Engineer: The target is CRISPR-associated endonuclease Cas2 from a Micrarchaeota archaeon, possibly a single domain of it: MQILYLYDIKARNKREFNRVKRSFYYHLNKLALKRSSFRTKSALLIDGTKEQLLDAFFKRFGNKVEVYKVVAKSVEMF

The starting nanobody, numbered sequentially along its chain, is: QVQLAETGGGLVQPGGARTLSCAASESDFLILRAGWYRQAPGKPRELVAEITIDGNTKYGDSLKGRFTISRDNAANTVNLQMNNLAPEDTALYYCNAYILEEGDGENYWGQGTQVTVSS

In silico complex, binder last:
């Protein structure tokens, strides 16, 4: 089972956007996810065993980061 | 503000065992990294064990595999199992955690719990 997280940083202005972006990626890097998990800008493909971890992580950003979570049987790349 | 509470210290006989536990005051936090440090009188504080959110562990060189760090995500606690304790393990044991809250992270230190191994 694979989970695709699509996320978008929400901010009122450019200064807030940059601050949220820096904190978000700084802390995302601390999760030590495999490089292959990072598919495109703002997309993470995660093994189902890390679902609880990523859910908890995104929850810490509240309304500063909009997240869509897609539970998939399989994912193919062309 | 998050507070870290250490439990499990006390007096123990040589060869004995102890489990130290570190709990955050709230359950709405994500501990990205946590560890145990110790300081004996007249000595610098040293790393005992560290665990990251991805499960990687690191231990101080002097422990000879006697200590095990683990985390319980449901209880939001970080535990240190100490086995075959010896007088040189007598120290004040501190919990340290890097906690992500409200889109930012901070380091927190506990007040410490004393472990005394009597010879």
């Amino acid at each position: 089972m694979q989970i695709l997280y699509l996320y978008d940083i929400k901010a009122r202005n450019k200064r807030e956007f940059n601050r949220v972006k820096r904190s978000f990626y700084y802390h995302l890097n601390k999760l030590a996810l495999k490089r292959s998990s990072f598919r495109t800008k703002s997309a993470l493909l995660i093994d189902g065993t890390k679902e609880q971890l990523l859910d908890a992580f995104f929850k810490r950003f509240g309304n500063k980061v909009e997240v869509y979570k897609v539970v998939a049987k399989s994912v193919e790349m062309f | 503000q998050v507070q870290l509470a250490e439990t499990g210290g006390g007096l123990v006989q040589p060869g004995g065992a102890r489990t130290l536990s570190c709990a955050a005051s709230e359950s709405d936090f994500l501990i990205l990294r946590a560890g145990w440090y110790r300081q004996a009188p007249g000595k610098p504080r040293e790393l005992v064990a560290e665990i990251t959110i991805d499960g990687n562990t690191k231990y101080g060189d002097s422990l000879k595999g006697r200590f095990t760090i683990s985390r319980d995500n449901a209880a939001n606690t970080v535990n240190l199992q100490m086995n075959n304790l010896a007088p040189e393990d007598t120290a004040l044991y501190y919990c340290n955690a890097y906690i992500l809250e409200e889109g930012d992270g901070e380091n927190y230190w506990g007040q410490g719990t004393q472990v005394t191994v009597s010879s």

Analyst: Every structure and outcome here is a computed prediction, with no laboratory measurement behind it.

Engineer: The first trial is F29T/Y98F. In the binder, CDR1's F29 grazes target R60, while CDR3's Y98 rests against target H27 and hydrogen-bonds to it. What happens?

Analyst: Predicted binding is weaker, so the starting design remains the current lead. The variant has no reliable placement on the target. Phenylalanine lacks the hydroxyl that probably bonds to H27, though F29T could also contribute.

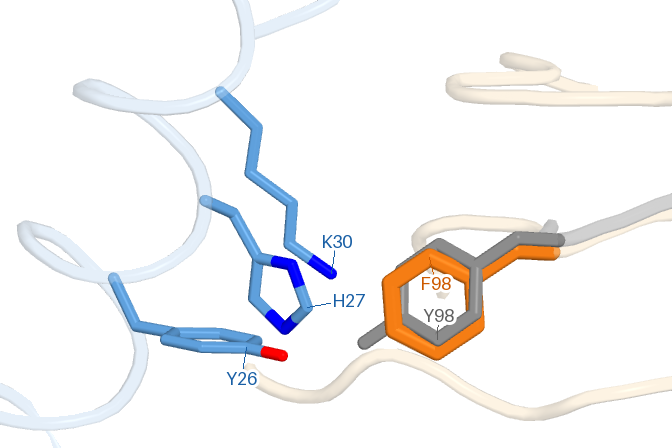
Y98F is shown near target Y26, H27 and K30, with the old side chain gray, the new one orange and target residues blue. Each close-up shows one of several predicted models, with close polar atoms joined by dashes; some don't hold up in repeat predictions, and the text doesn't count them.

Engineer: What about D54G/Y98D? Besides Y98, it replaces a CDR2 aspartate that brushes target L31 and A32.

Analyst: The pair is predicted to be deleterious, and its position on the target is uncertain. Aspartate is probably too short to replace the ring against H27, and glycine may loosen CDR2.

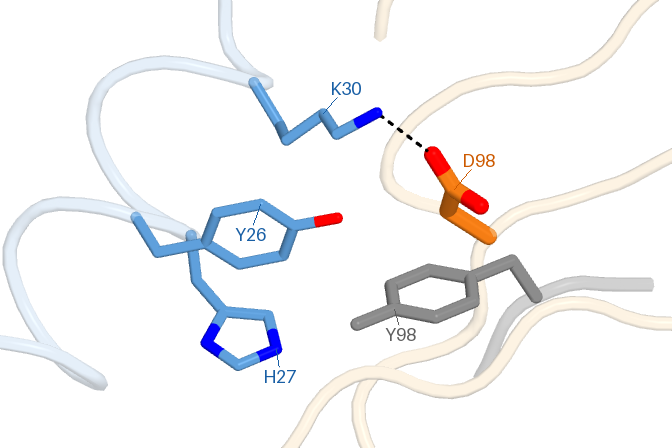
Y98D is shown with target Y26, H27 and K30.

Engineer: Next is L30F/L100F. Binder L30 lies against target A56, F57 and R60, and binder L100 against target H27, F57, R60 and F61.

Analyst: The modelled interaction gets weaker, with no dependable pose. Both replacements are hydrophobic, so shape may be the issue: rigid rings might not fit where the leucines sit on this helical surface.

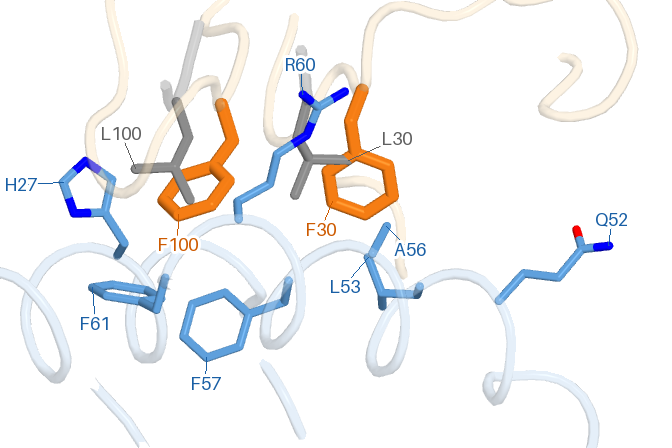
L30F and L100F are shown with target H27, L53, A56, F57, R60 and F61.

Engineer: How does D54S/E101P fare? D54 has its light contact with target L31 and A32, and CDR3's E101 has no consistent partner.

Analyst: It is predicted to be damaging. No trustworthy pose emerges, and such marginal contacts don't explain the loss. Proline may distort the backbone next to L100, but the serine cannot be ruled out.

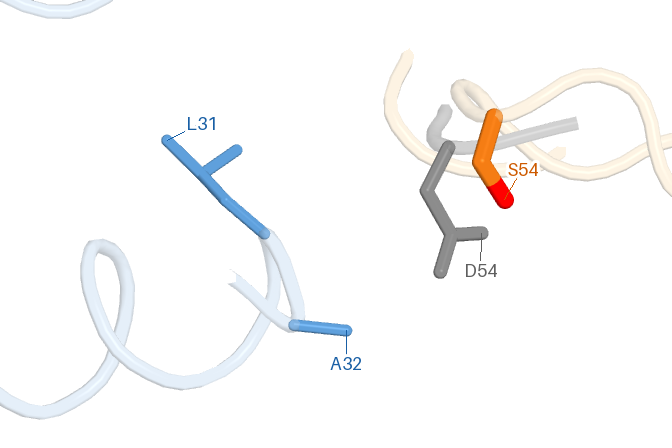
D54S is shown beside target L31 and A32.

Engineer: Take L32D/I53Y. In CDR1, L32 meets target H27 and K30; in CDR2, I53 meets target L31 and L53.

Analyst: Predicted binding is weaker, and the arrangement is unresolved. Aspartate offers K30 an opposite charge but probably sacrifices useful nonpolar surface. Tyrosine may also crowd the target's leucines.

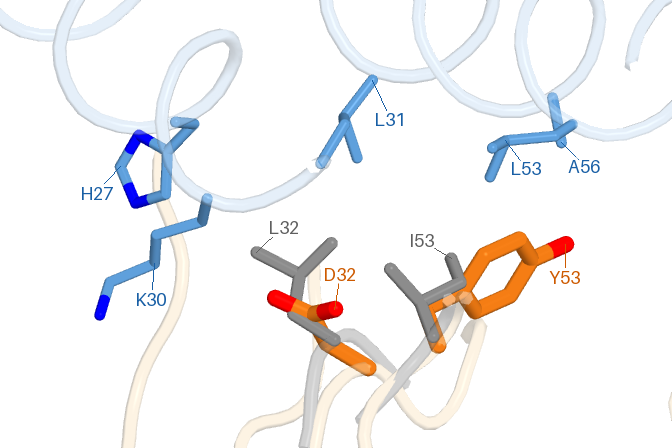
L32D and I53Y are overlaid on the earlier pose, with target H27, K30, L31, L53 and A56.

Engineer: And Y98F/E102Y? Y98 bonds to target H27, and the backbone of binder E102 hydrogen-bonds to target K64.

Analyst: The modelled interaction weakens and the pose is uncertain. Y98F has now accompanied a loss with different partners, which casts suspicion on removing the hydroxyl without isolating it.

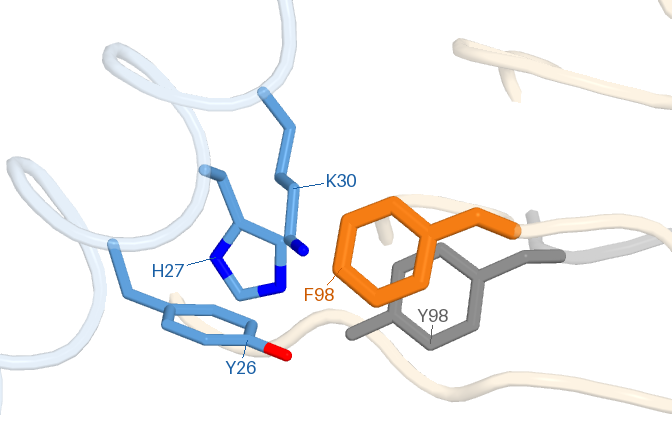
Y98F is shown among target Y26, H27 and K30.

Engineer: Now L100R/G103F. L100 sits among the target's aromatic residues, while the backbone of CDR3's G103 hydrogen-bonds to target S23 and to the backbone of R60.

Analyst: This is predicted to be deleterious, with no credible placement. Arginine would bring positive charge into a largely nonpolar patch beside R60. Phenylalanine may also be a poor match near the target's charged R19 and K64.

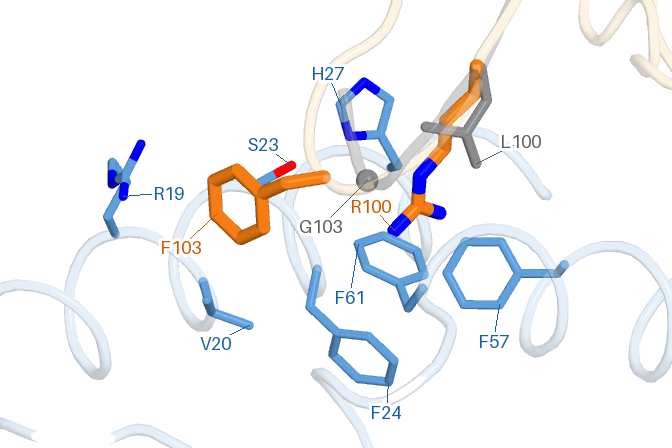
L100R and G103F are overlaid on the earlier pose, with target R19, S23, F24, H27, F57 and F61.

Engineer: What does F29I/L30D do? F29 only skims target R60, whereas L30 leans on A56, F57 and R60.

Analyst: Predicted binding is weaker, and the binder finds no settled position. L30D is the likelier cause, since holding a carboxylate against A56 and F57 would strip away its water with little compensation.

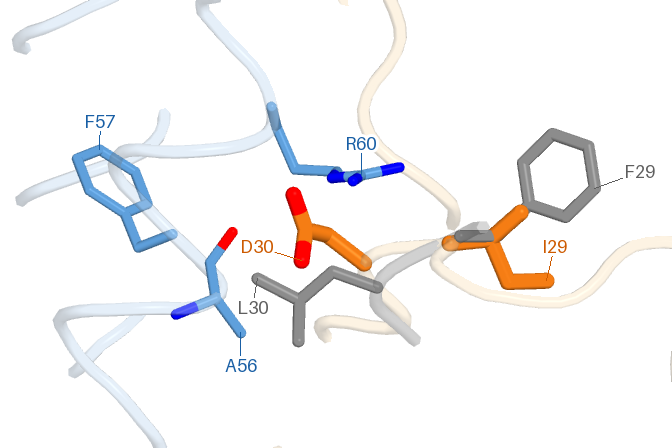
F29I and L30D are overlaid on the earlier pose, with target A56, F57 and R60.

Engineer: Consider D28S/L32Y. Binder D28 hydrogen-bonds to target R60 through its backbone, and L32 contacts target H27 and K30.

Analyst: The pair is predicted to be neutral, so the starting design stays. S28 keeps the backbone bond, which needs no particular side chain. Y32 hydrogen-bonds to the backbone of H27 and lies against H27, K30 and L31, but binder Y98 loses its packing against H27. Gain and loss may cancel.

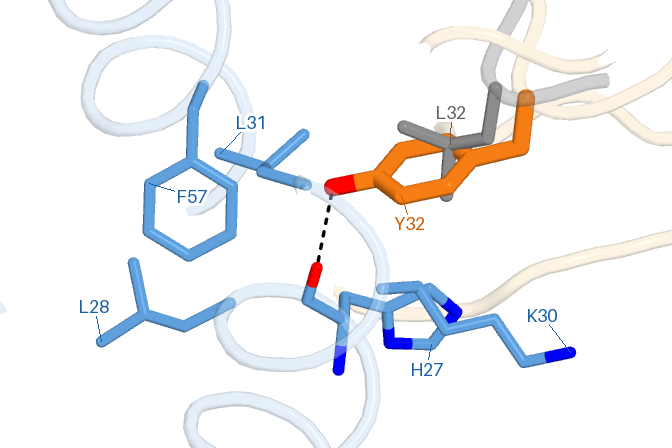
L32Y is shown with target H27, L28, K30, L31 and F57.

Engineer: What about E102N/G103E? Both residues bond through their backbones, E102 to target K64 and G103 to target S23 and R60.

Analyst: The modelled interaction gets stronger, and this becomes the current lead. E103 keeps the backbone bonds, forms salt bridges with target R19 and K64, and nestles against F61 and K64. N102 gives up the K64 bond and only grazes R60. Glutamate's reach into this basic patch probably explains the gain, though neither change appears alone.

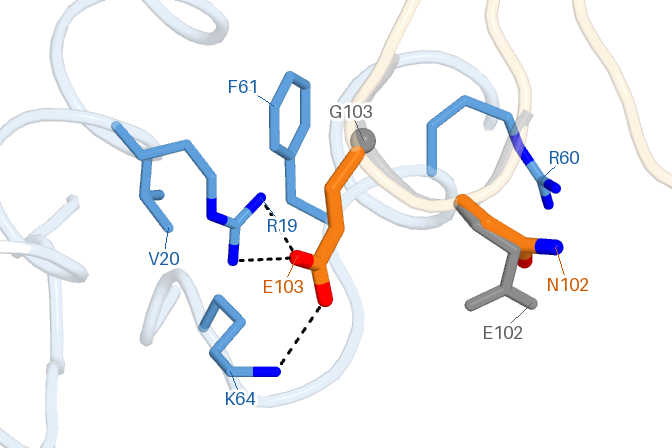
E102N and G103E are shown with target R19, V20, R60, F61 and K64.

Engineer: On that lead comes L100D/E101R. L100 contacts target H27, F57, R60 and F61, and E101 now brushes R60.

Analyst: Predicted binding is much weaker, with no reliable pose. Variants with either charge at position 100 have now lost ground, suggesting that this spot needs a nonpolar side chain. R101 might also repel R60.

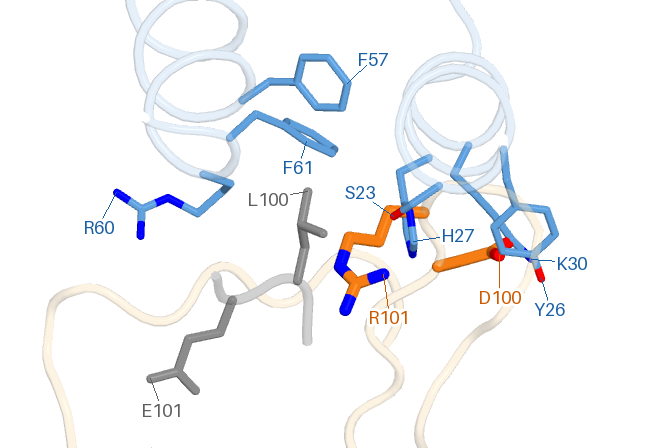
L100D and E101R are overlaid on the earlier pose, with target S23, H27, F57, R60 and F61.

Engineer: Then L30M/Y98P? In the current lead, L30 touches target L53, F57 and R60, and Y98 still bonds to and rests on H27.

Analyst: It is predicted to be severely damaging, and the placement is unclear. Proline removes the aromatic ring and hydroxyl and may bend the base of CDR3. Methionine is a milder change, but its share is unknown.

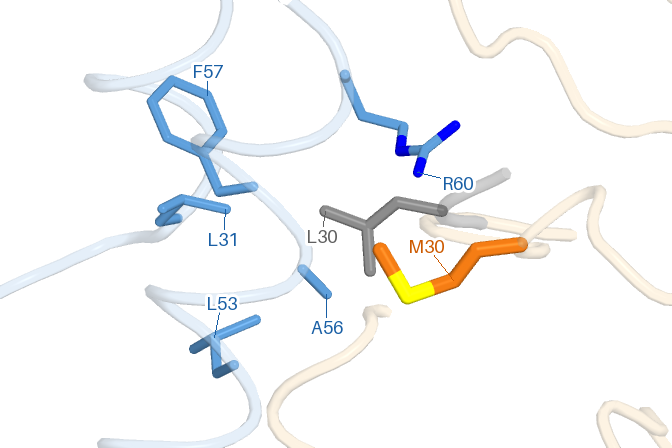
L30M is overlaid on the earlier pose, with target L31, L53, A56, F57 and R60.

Engineer: How about D54N/E101K? D54 now sits against target A32, while E101 has slight contact with R60.

Analyst: These changes are predicted to be tolerated, with no clear gain, so the lead stays. N54 hydrogen-bonds to the backbone of target L31, and K101 has no lasting contact. Neither acidic charge seems essential, although opposing effects could be hidden.

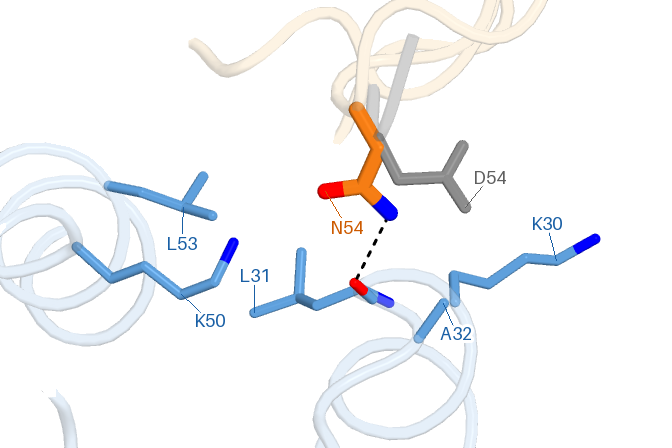
D54N is shown with target K30, L31, A32, K50 and L53.

Engineer: Next is F29I/D104E. F29 skims target R60, and CDR3's D104 lightly touches target S23 and H27.

Analyst: The pair is predicted to be beneficial and is carried forward. E104 forms a salt bridge with target R19, plausibly because glutamate reaches one carbon farther than aspartate. I29 still just skims R60, and binder L30 loses contact with target L53. The salt bridge is the likeliest explanation, but it isn't isolated.

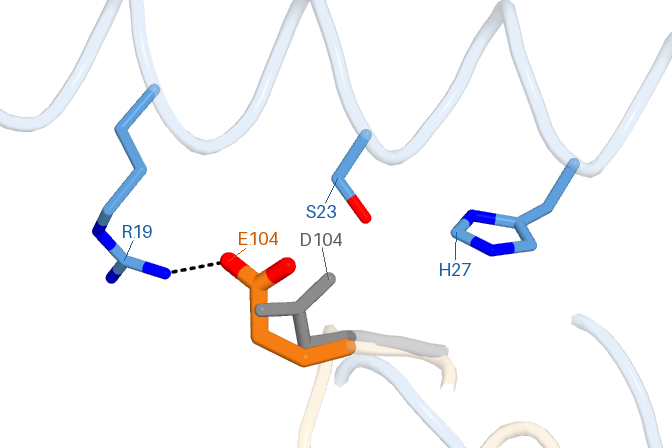
D104E is shown with target R19, S23 and H27.

Engineer: What happens with Y98R/G105Y? Y98 has its bond and ring contact with target H27, which binder G105 now only brushes.

Analyst: The modelled interaction gets far weaker, leaving no dependable pose. Arginine can hydrogen-bond, but it lacks tyrosine's ring and puts positive charge near target K30. A bulky residue at 105 may also crowd H27.

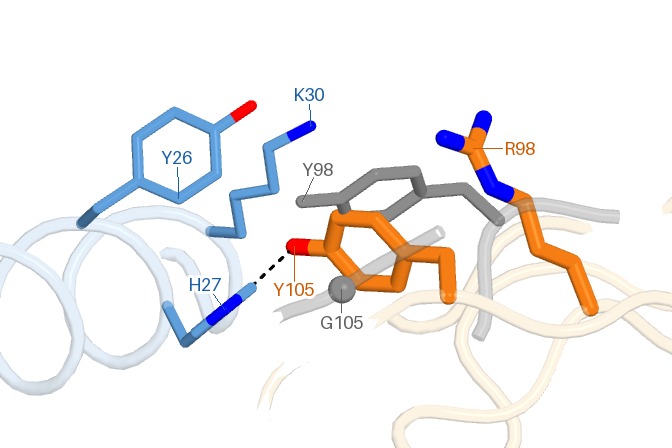
Y98R and G105Y are shown with target Y26, H27 and K30.

Engineer: And N56S/E101K? CDR2's N56 has no persistent target contact, and E101 grazes target R60.

Analyst: This is predicted to be advantageous and becomes the current lead. S56 still has no steady partner and K101 merely grazes R60, so the contacts don't explain the gain. E101K was also in a neutral pair, but a different partner and background prevent crediting N56S alone.

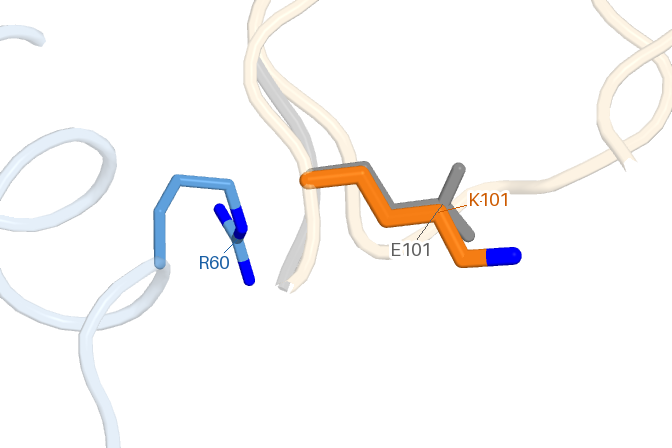
E101K is shown beside target R60.

Engineer: Now L30I/Y98H. L30 lies against target F57 and R60, and Y98 retains both its contacts with H27.

Analyst: Predicted binding is far weaker and the pose is unresolved, so the lead is unchanged. Histidine is aromatic and can hydrogen-bond, but may be too short to do tyrosine's job. Isoleucine branches closer to the backbone than leucine and may fit less well.

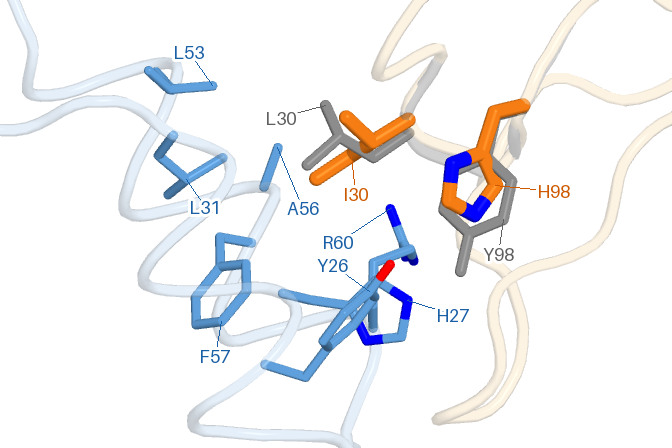
L30I and Y98H are shown with target Y26, H27, L53, A56, F57 and R60.

Engineer: Which design is best overall?

Analyst: The one carrying F29I/N56S/E101K/E102N/G103E/D104E. Its predicted binding is much stronger than the starting design's, although confidence in the modelled interface is only moderate. Its sequence is: QVQLAETGGGLVQPGGARTLSCAASESDILILRAGWYRQAPGKPRELVAEITIDGSTKYGDSLKGRFTISRDNAANTVNLQMNNLAPEDTALYYCNAYILKNEEGENYWGQGTQVTVSS

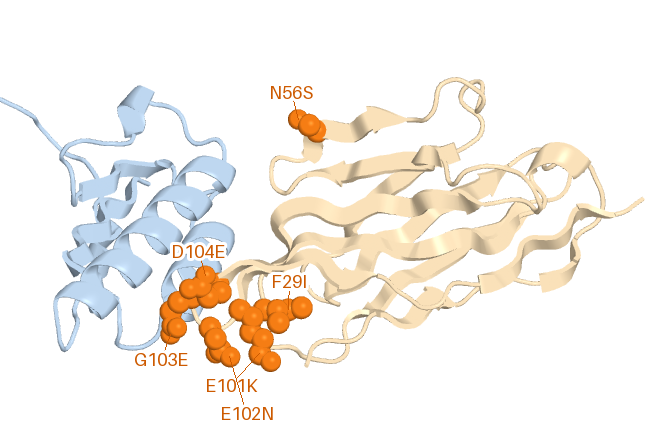
The whole final complex is shown with the target pale blue, the binder pale orange and side chains that differ from the start as orange spheres.

Engineer: What does this target want from a binder?

Analyst: The predictions favor nonpolar contacts on its helices, with acidic side chains alongside. Binder L30 and L100 cover the patch around target F57, R60 and F61, while I53 meets target L31 and L53. Binder Y98 supplies a ring and a hydrogen bond to target H27, flanked by L32, where tyrosine also appears tolerated. Glutamate at 103 reaches target R19 and K64, and glutamate at 104 reaches R19. The binder's backbone at 28 and 103 bonds to R60, and at 103 also to S23. Positions 29, 56 and 101 make little contact and appear to allow some variation.

The predictions argue against charge at 30, 32 or 100, proline at 98 or 101, and replacing Y98, L30 or L100 even with similar residues. Because every change came with a partner, these preferences remain inferences.